The target is the alkyl hydroperoxide reductase AhpD from Caulobacter vibrioides. The site is a mostly helical surface with an adjoining loop, and the binder is a 125-residue nanobody.

Target sequence: MSIEALRARLPDYAHDLGTNLALLVDDPALDPEARWGCFVASACAVGEPQTLRAIDAAATAAGLTAEANRAARKAAAMMAMTNVYFRAVHLMEGAAYQALPCRLRLNRLAHAGARGVTYDLSCVAVSAINGCGACLDSHEADLRGRGVEPTQIQAALRIAAVVSAVARTLAAEAALHPQNLEI

Starting nanobody: DVQLVESGGGLVQPGGSLRLSCAASGFTFSLARMGWFRQAPGKEREFIGAINLLTGYTYYADSEQGRFTISRDNSKNTLYLQMNSLRPEDTAVYYCAKRRRGSYDYPDPNSYDYWGQGTLVTVSS

Modelled complex:
């Protein structure tokens, strides 16, 4: 429904993105909560309005609860901060910044309980989009230590890659053709 | 250089409590994965628990359920071990350690590439 409308808006040159989006929506590698959490978090991380609204609507139609939706939005929000900060610290040649106390409030990044795995998968998806290798490593380590398989983590990465590409394509097309979004 | 300095050890009566500190430097503390171990005389290092300092998720040895708590203060680059209901069998040198990148077996001492010098805890009446 909303995913099909989103696919129809993709330009002809992005046909493969539309095919991948359709395949990932039904990919059983992640259970539905984790799958749609990663979709919502990825859409939030890029912030393109058409993609975000379509994915939010599709997630709701697929039964994603308001609580799980908020957890995905939390992942995007918290990673937006941590991915910027820790990527910068690790990209700079100066070693002083790694020695200094972070002094950011990080104590509530983890999400307790069974939804903690779903939250960390969304954090991986967002950290991949934002390019923070150190944050990827931290969340991947927790997921693996808790028994999540590499194939499940890979599924989160596929969602991040496709949603990001779809969102950026639609943002570019909207900017170039503001009165015609049906290309 | 990575440095880990434990402190807070000492003599404590059975049933007592003690909080150990691990001051860390030479790496991005908030992104590290850390562990607490102990070694009694004549024994191998024993895993107590581990923490991912970014996420706050903790893992404890089955034998330490409920008595020991790992925490941290990212503003001070300091890791803590709160020990309650101490017993003579808890007498050991306590170590903090930093896990090497790519190692997932957090109870295994070989997963850790940097160690502090240790702090002695003696539980005796």
């Amino acid at each position: 429904m909303s995913i099909e409308a989103l696919r129809a808006r993709l330009p002809d040159y992005a046909h493969d993105l539309g095919t991948n989006l359709a395949l990932l929506v039904d990919d059983p590698a992640l259970d539905p909560e984790a799958r749609w959490g990663c979709f919502v978090a990825s859409a939030c991380a890029v912030g393109e309005p058409q993609t975000l609204r379509a994915i939010d609507a599709a997630a709701t139609a697929a039964g994603l609860t308001a609580e799980a939706n908020r957890a995905a939005r939390k992942a995007a929000a918290m990673m937006a901060m941590t991915n910027v900060y820790f990527r910068a610290v690790h990209l700079m040649e100066g070693a002083a910044y790694q020695a200094l106390p972070c002094r950011l409030r990080l104590n509530r990044l983890a999400h307790a309980g069974a939804r903690g795995v779903t939250y960390d998968l969304s954090c991986v998806a967002v950290s991949a989009i934002n390019g923070c290798g150190a944050c990827l490593d931290s969340h991947e380590a927790d997921l693996r230590g808790r028994g999540v398989e590499p194939t499940q983590i890979q599924a989160a990465l596929r969602i991040a890659a496709v949603v990001s590409a779809v969102a950026r394509t639609l943002a570019a097309e909207a900017a170039l053709h503001p009165q015609n979004l049906e290309i | 250089d990575v440095q880990l300095v434990e402190s807070g050890g000492g003599l404590v009566q059975p049933g007592g409590s003690l909080r150990l500190s691990c001051a860390a430097s030479g790496f991005t503390f908030s992104l590290a994965r850390m562990g607490w171990f102990r070694q009694a005389p004549g024994k191998e290092r024993e895993f107590i628990g581990a923490i991912n300092l970014l996420t706050g998720y903790t893992y404890y040895a089955d034998s330490e359920q409920g008595r020991f708590t790992i925490s941290r203060d990212n503003s001070k680059n300091t890791l803590y071990l709160q020990m309650n209901s101490l017993r003579p069998e808890d007498t050991a040198v306590y170590y903090c350690a930093k896990r090497r990148r790519g190692s997932y077996d957090y109870p295994d001492p070989n997963s850790y590439d940097y160690w502090g010098q240790g702090t002695l805890v003696t539980v005796s009446s």

All structures and outcomes here were predicted computationally, not measured. Numbering is sequential along each chain and follows no antibody scheme.

In the starting model, CDR1 lay against target F86 and H90, CDR2 gathered around target S138 and D142, and CDR3 reached target D137, E140 and R144. Each variant was built on the best design so far, the working design, and compared with it.

Y106Q in CDR3 ranked about the same as the start and was not kept. The tyrosine had only grazed target G145, so there may have been little to lose, although the glutamine variant could not be placed reliably.

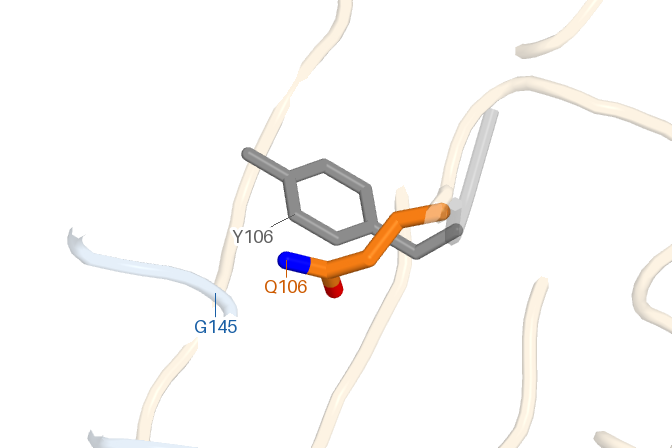
Y106Q near target G145, with the old side chain gray, the new one orange and target residues blue. Each close-up shows one of several predicted models, with close polar atoms joined by dashes; the text counts only contacts that most of the models share.

T28P, L31I, Y57E and Y104R together ranked worse and were dropped. Binder T28 and L31 had rested on target F86, Y57 lay against target R146, and Y104 hydrogen-bonded to target E140. All three CDRs changed at once and the new pose was uncertain, so no single substitution can be blamed.

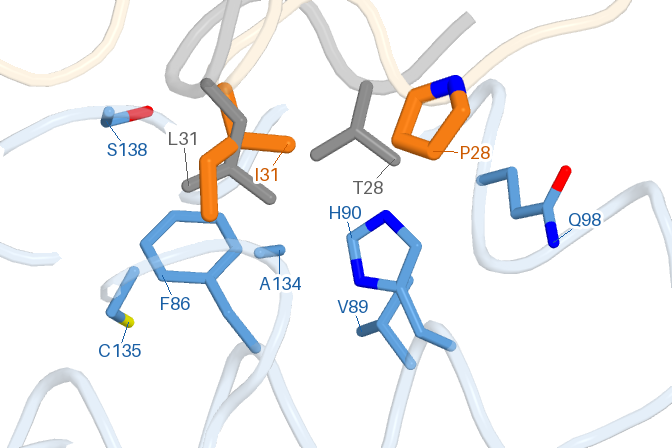
L31I and T28P with target F86, H90 and A134.

L31I alone came out ahead in the prediction and became the working design. Like leucine, isoleucine touched target F86 and H90 and made a backbone hydrogen bond to S138, though it lost A134. Binder T28 gained contact with target H90, and binder Y57 with target H111. The β-branched side chain may have seated the loops a little differently.

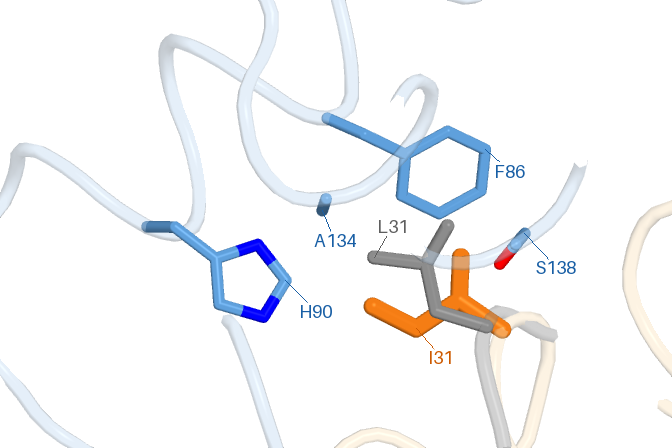
L31I beside target F86, H90, A134 and S138.

Y57N in CDR2 was predicted to bind worse and was set aside. Tyrosine had spanned target A110, H111, D120, D142 and R146. Asparagine hydrogen-bonded to both aspartates but gave up the rest, suggesting that polar bonds could not replace the ring's broad coverage.

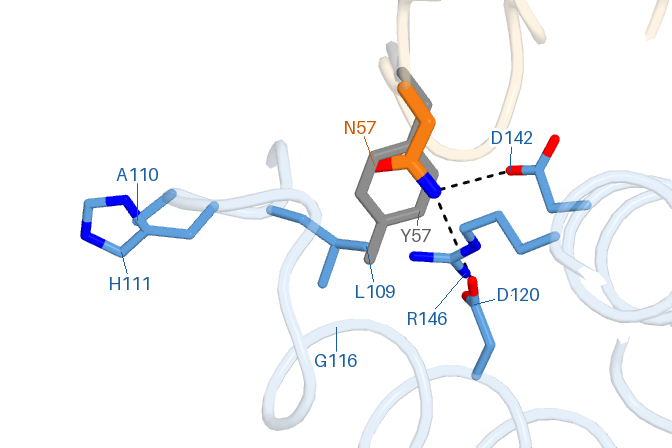
Y57N among target A110, H111, D120, D142 and R146.

A variant combining T28Q, N52K, Y57H and Y59N ranked far worse and was discarded. Binder T28 had touched target H90 and Q98, while N52, Y57 and Y59 all converged on target D142. Disrupting that cluster is a plausible cause, but there was no dependable model of the new contacts.

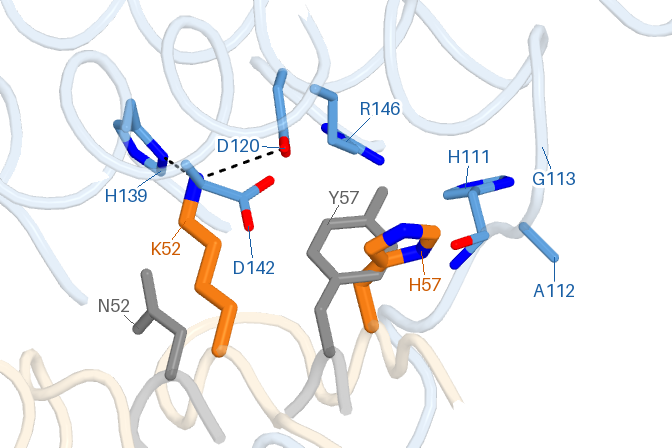
Y57H and N52K with target D120, H139, D142 and R146.

R99I in CDR3 ranked slightly better and was kept. Arginine had just brushed target A141, and isoleucine made no consistent contact. Target S138 gained a hydrogen bond from binder N52 and lost one from the binder I31 backbone, so any benefit was probably indirect.

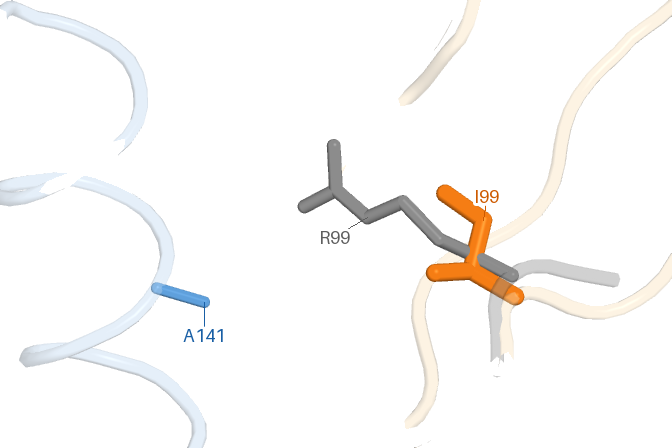
R99I near target A141.

With R33F in CDR1, the design came out slightly ahead, and this too was carried forward. Both side chains rested on target A141, while binder Y104 moved its hydrogen bond from target E140 to R144 and binder L54 picked up target H139. These shifts do not clearly explain the gain.

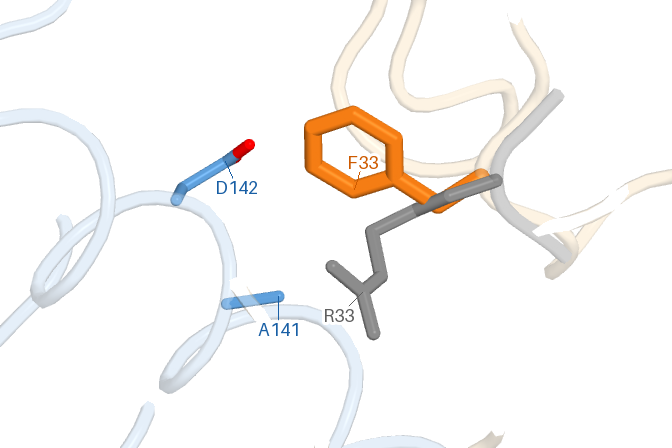
R33F beside target A141 and D142.

Pairing the reversion F33R with Y57N ranked far worse, so neither was adopted. Binder position 33 still touched target A141, but position 57 shrank from contacts with target R115, G116, D120, D142 and R146 to D142 alone. Binder L54 also came away from target F86.

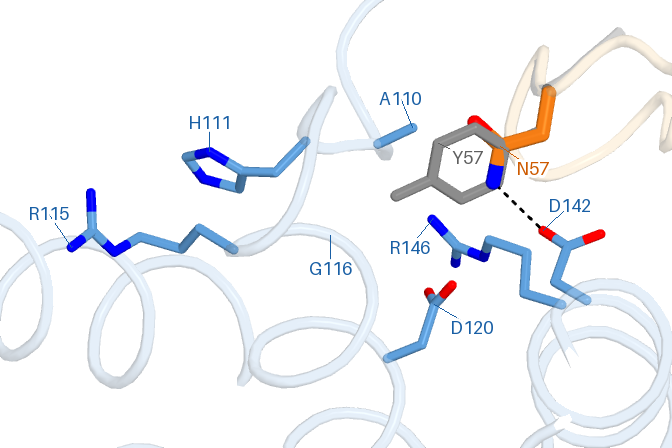
Y57N with target R115, G116, D120, D142 and R146.

Y57N by itself, on the same working design, ranked worse and was rejected. Asparagine again held only target D142, and binder L54 again lost target F86. The drop was smaller than for the pair, consistent with F33R having added to that penalty.

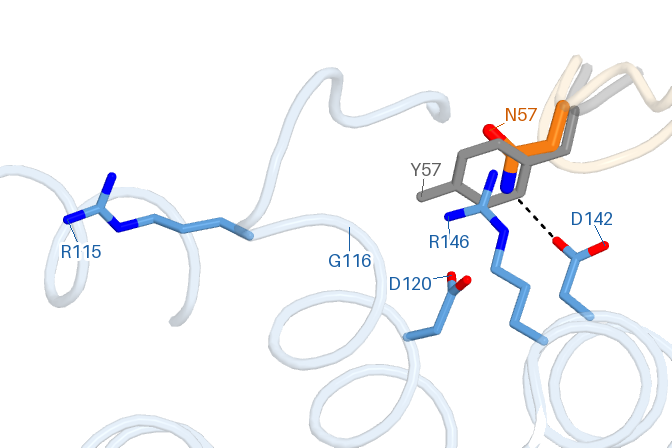
Y57N facing target R115, G116, D120, D142 and R146.

F33L, I99R, Y106F and D108N together were predicted to bind better and formed the new working design. Their own contacts explain little. Binder L33 and R99 only skimmed the surface around target A141, F106 sat on target G145 as the tyrosine had, and N108, like the aspartate, had no stable partner. Elsewhere, binder T28 gained a hydrogen bond to target H90, and binder Y104 switched its bond back to target E140. The benefit may have been indirect, and it belongs to the set as a whole.

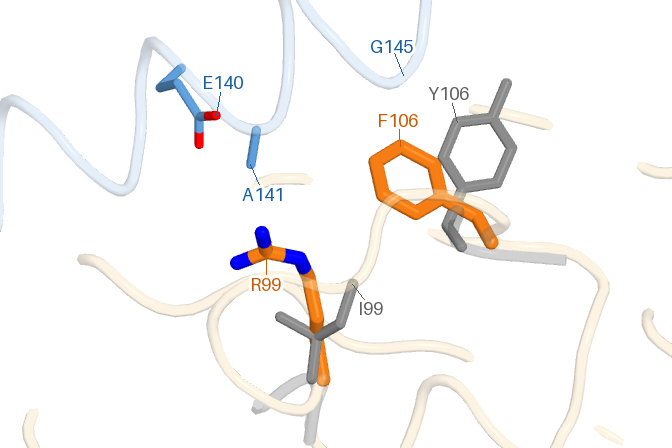
Y106F and I99R near target E140, A141 and G145.

S30M with Y104K came out far behind and was dropped. The new contacts looked attractive: methionine reached target F86, C102 and L106 where serine had hardly touched, and lysine formed a salt bridge to target E140. However, the tyrosine's packing against target E140 and A141 disappeared, binder T28 left target H90, and binder L54 left target F86. Those losses may have outweighed the gains, though neither substitution was tested separately.

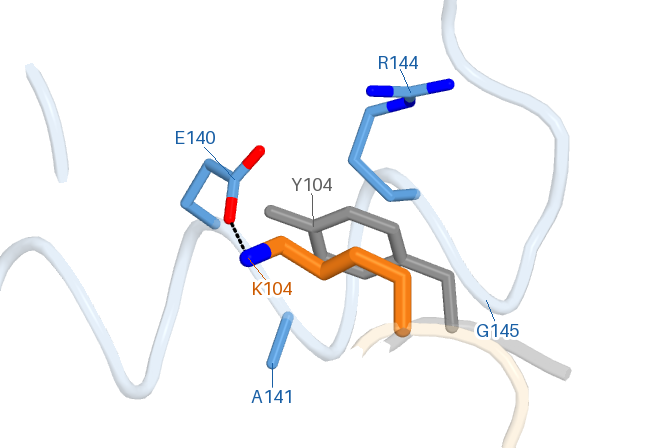
Y104K with target E140, A141 and R144.

S30G with T55S ranked slightly better, and both were retained. Glycine, like the serine before it, made only marginal contact with target F86. Binder S55 kept threonine's hydrogen bond to target D142 and added a backbone-to-backbone bond with target A110, while binder Y57 gained a bond to target D120. Smaller residues may have let the loops settle closer.

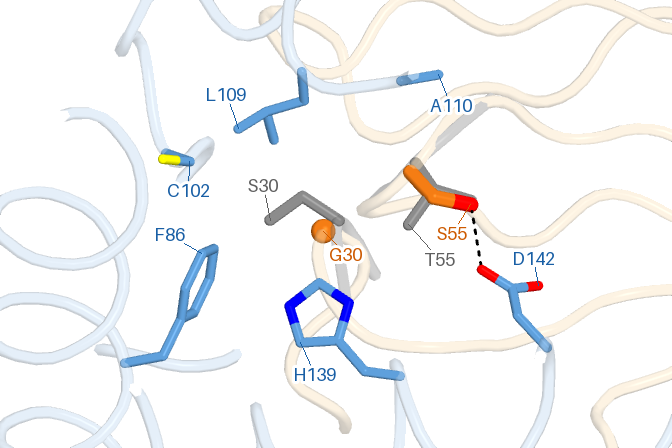
T55S and S30G with target F86, A110 and D142.

In this background, Y57N came out slightly behind, and tyrosine stayed. Asparagine bonded to target D120 and D142 but did not reach A110 or R146. The penalty was milder, yet it again pointed to the value of the ring's reach.

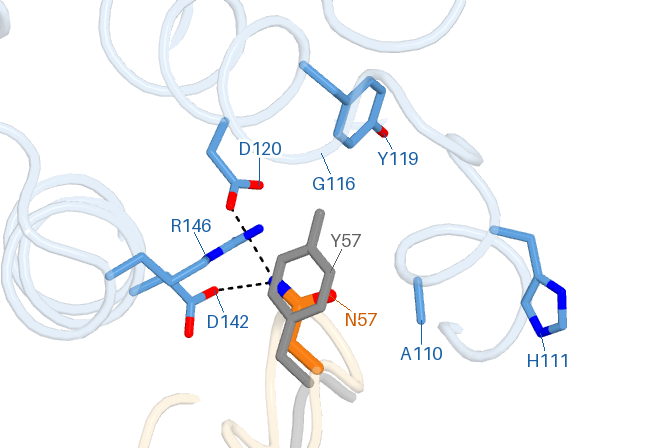
Y57N amid target A110, D120, D142 and R146.

N52H in CDR2 was predicted to bind far worse and was not kept. Histidine preserved the hydrogen bonds to target S138 and touched H139, but lost asparagine's bond to D142. Binder L54 also lost target F86 and L109, suggesting that the bulkier ring disturbed a closely fitted loop.

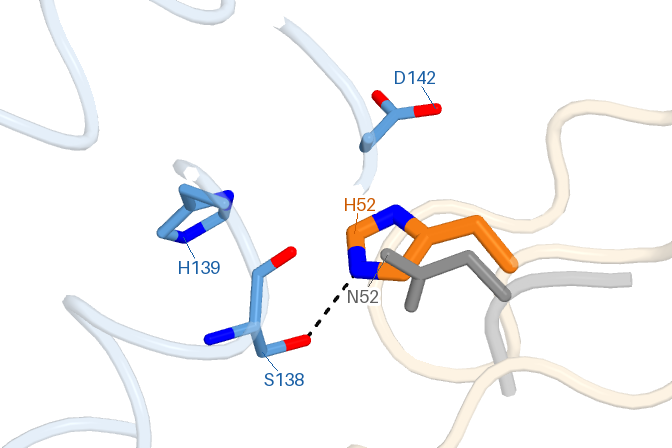
N52H beside target S138, H139 and D142.

The reversion G30S ranked level with the working design, which kept its glycine. Either residue only grazed target F86, with serine also brushing C102, so this edge position seemed to accept both.

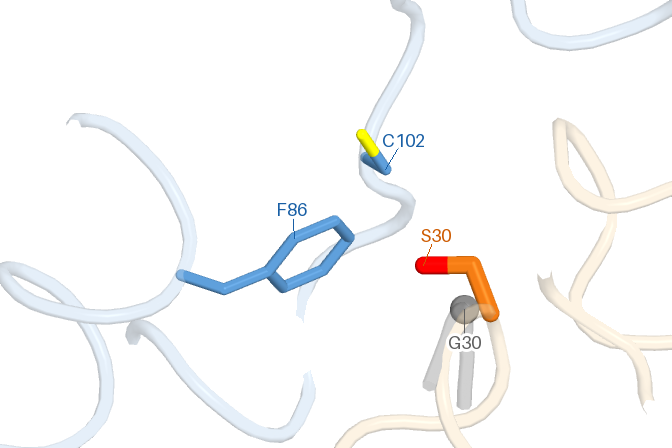
G30S near target F86 and C102.

Y57K ranked worse and was discarded. Lysine made a salt bridge to target D120, but it gave up the ring's packing and brought a positive charge close to target R146. Repulsion may have contributed, although lost packing is the explanation that also fits the neutral asparagine.

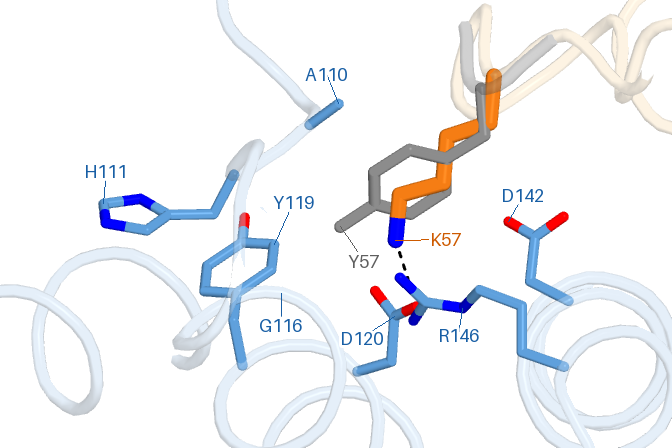
Y57K with target A110, D120, D142 and R146.

Reverting with I31L left the ranking essentially unchanged, so isoleucine remained. Both isomers contacted target F86, H90 and A134. Isoleucine's earlier advantage apparently depended on the surrounding sequence.

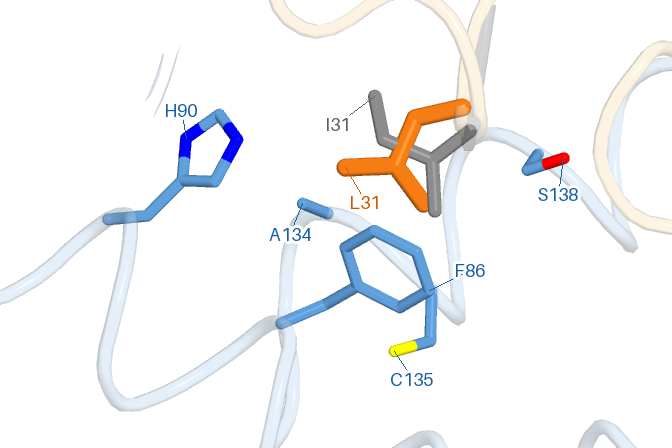
I31L against target F86, H90 and A134.

G30S, I31L, S55T and F106Y together came out far behind and were rejected. Binder S30 and L31 both touched target F86, and Y106 added a hydrogen bond to the target A141 backbone. But binder T55 lacked the backbone bond to target A110, and binder Y57 lost its contact with A110 and its bond to target D120. Since the first two reversions were neutral singly, suspicion falls on S55T, F106Y or the combination.

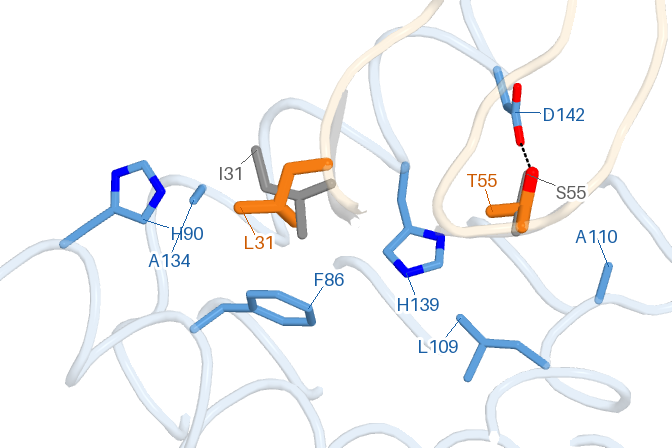
I31L and S55T with target F86, H90, A110 and D142.

The best design overall carried S30G, L31I, R33L, T55S, Y106F and D108N. It ranked far better than the start, and its interface was predicted with confidence.

Final nanobody: DVQLVESGGGLVQPGGSLRLSCAASGFTFGIALMGWFRQAPGKEREFIGAINLLSGYTYYADSEQGRFTISRDNSKNTLYLQMNSLRPEDTAVYYCAKRRRGSYDFPNPNSYDYWGQGTLVTVSS

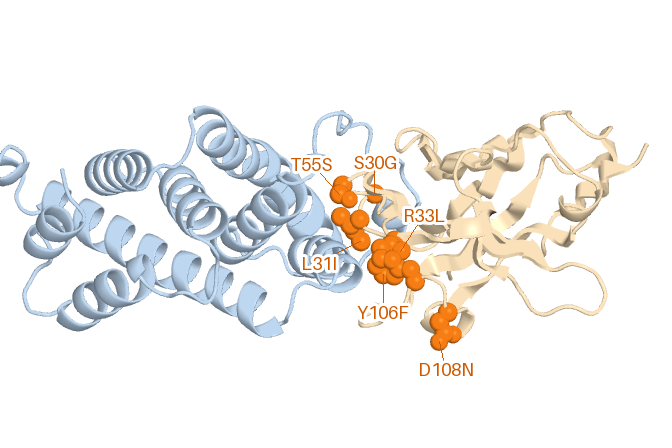
The final complex, with the target pale blue, the binder pale orange and side chains that differ from the start as orange spheres.

For this target, the predictions favor a compact polar cluster in CDR2, with binder N52, S55 and Y59 all hydrogen-bonding to target D142. Beside it they favor tyrosine at binder position 57, long enough to bond to target D120 and broad enough to cover A110 and R146. The patch around target F86 and H90 suits isoleucine or leucine at binder position 31, supported by binder T28 and L54. L54 was never substituted, but its contact with target F86 vanished in several variants that fell behind.

In CDR3, the favored model has binder R101 paired with target D137, Y104 lying across target E140, A141 and R144, and F106 on target G145, although no variant isolated their contributions. Binder position 30 accepts glycine or serine, and positions 33 and 99 appear fairly tolerant. The predictions argue against a bulkier residue at binder position 52, and against trading an interface tyrosine for a short polar or charged side chain, even one that offers a new hydrogen bond or salt bridge.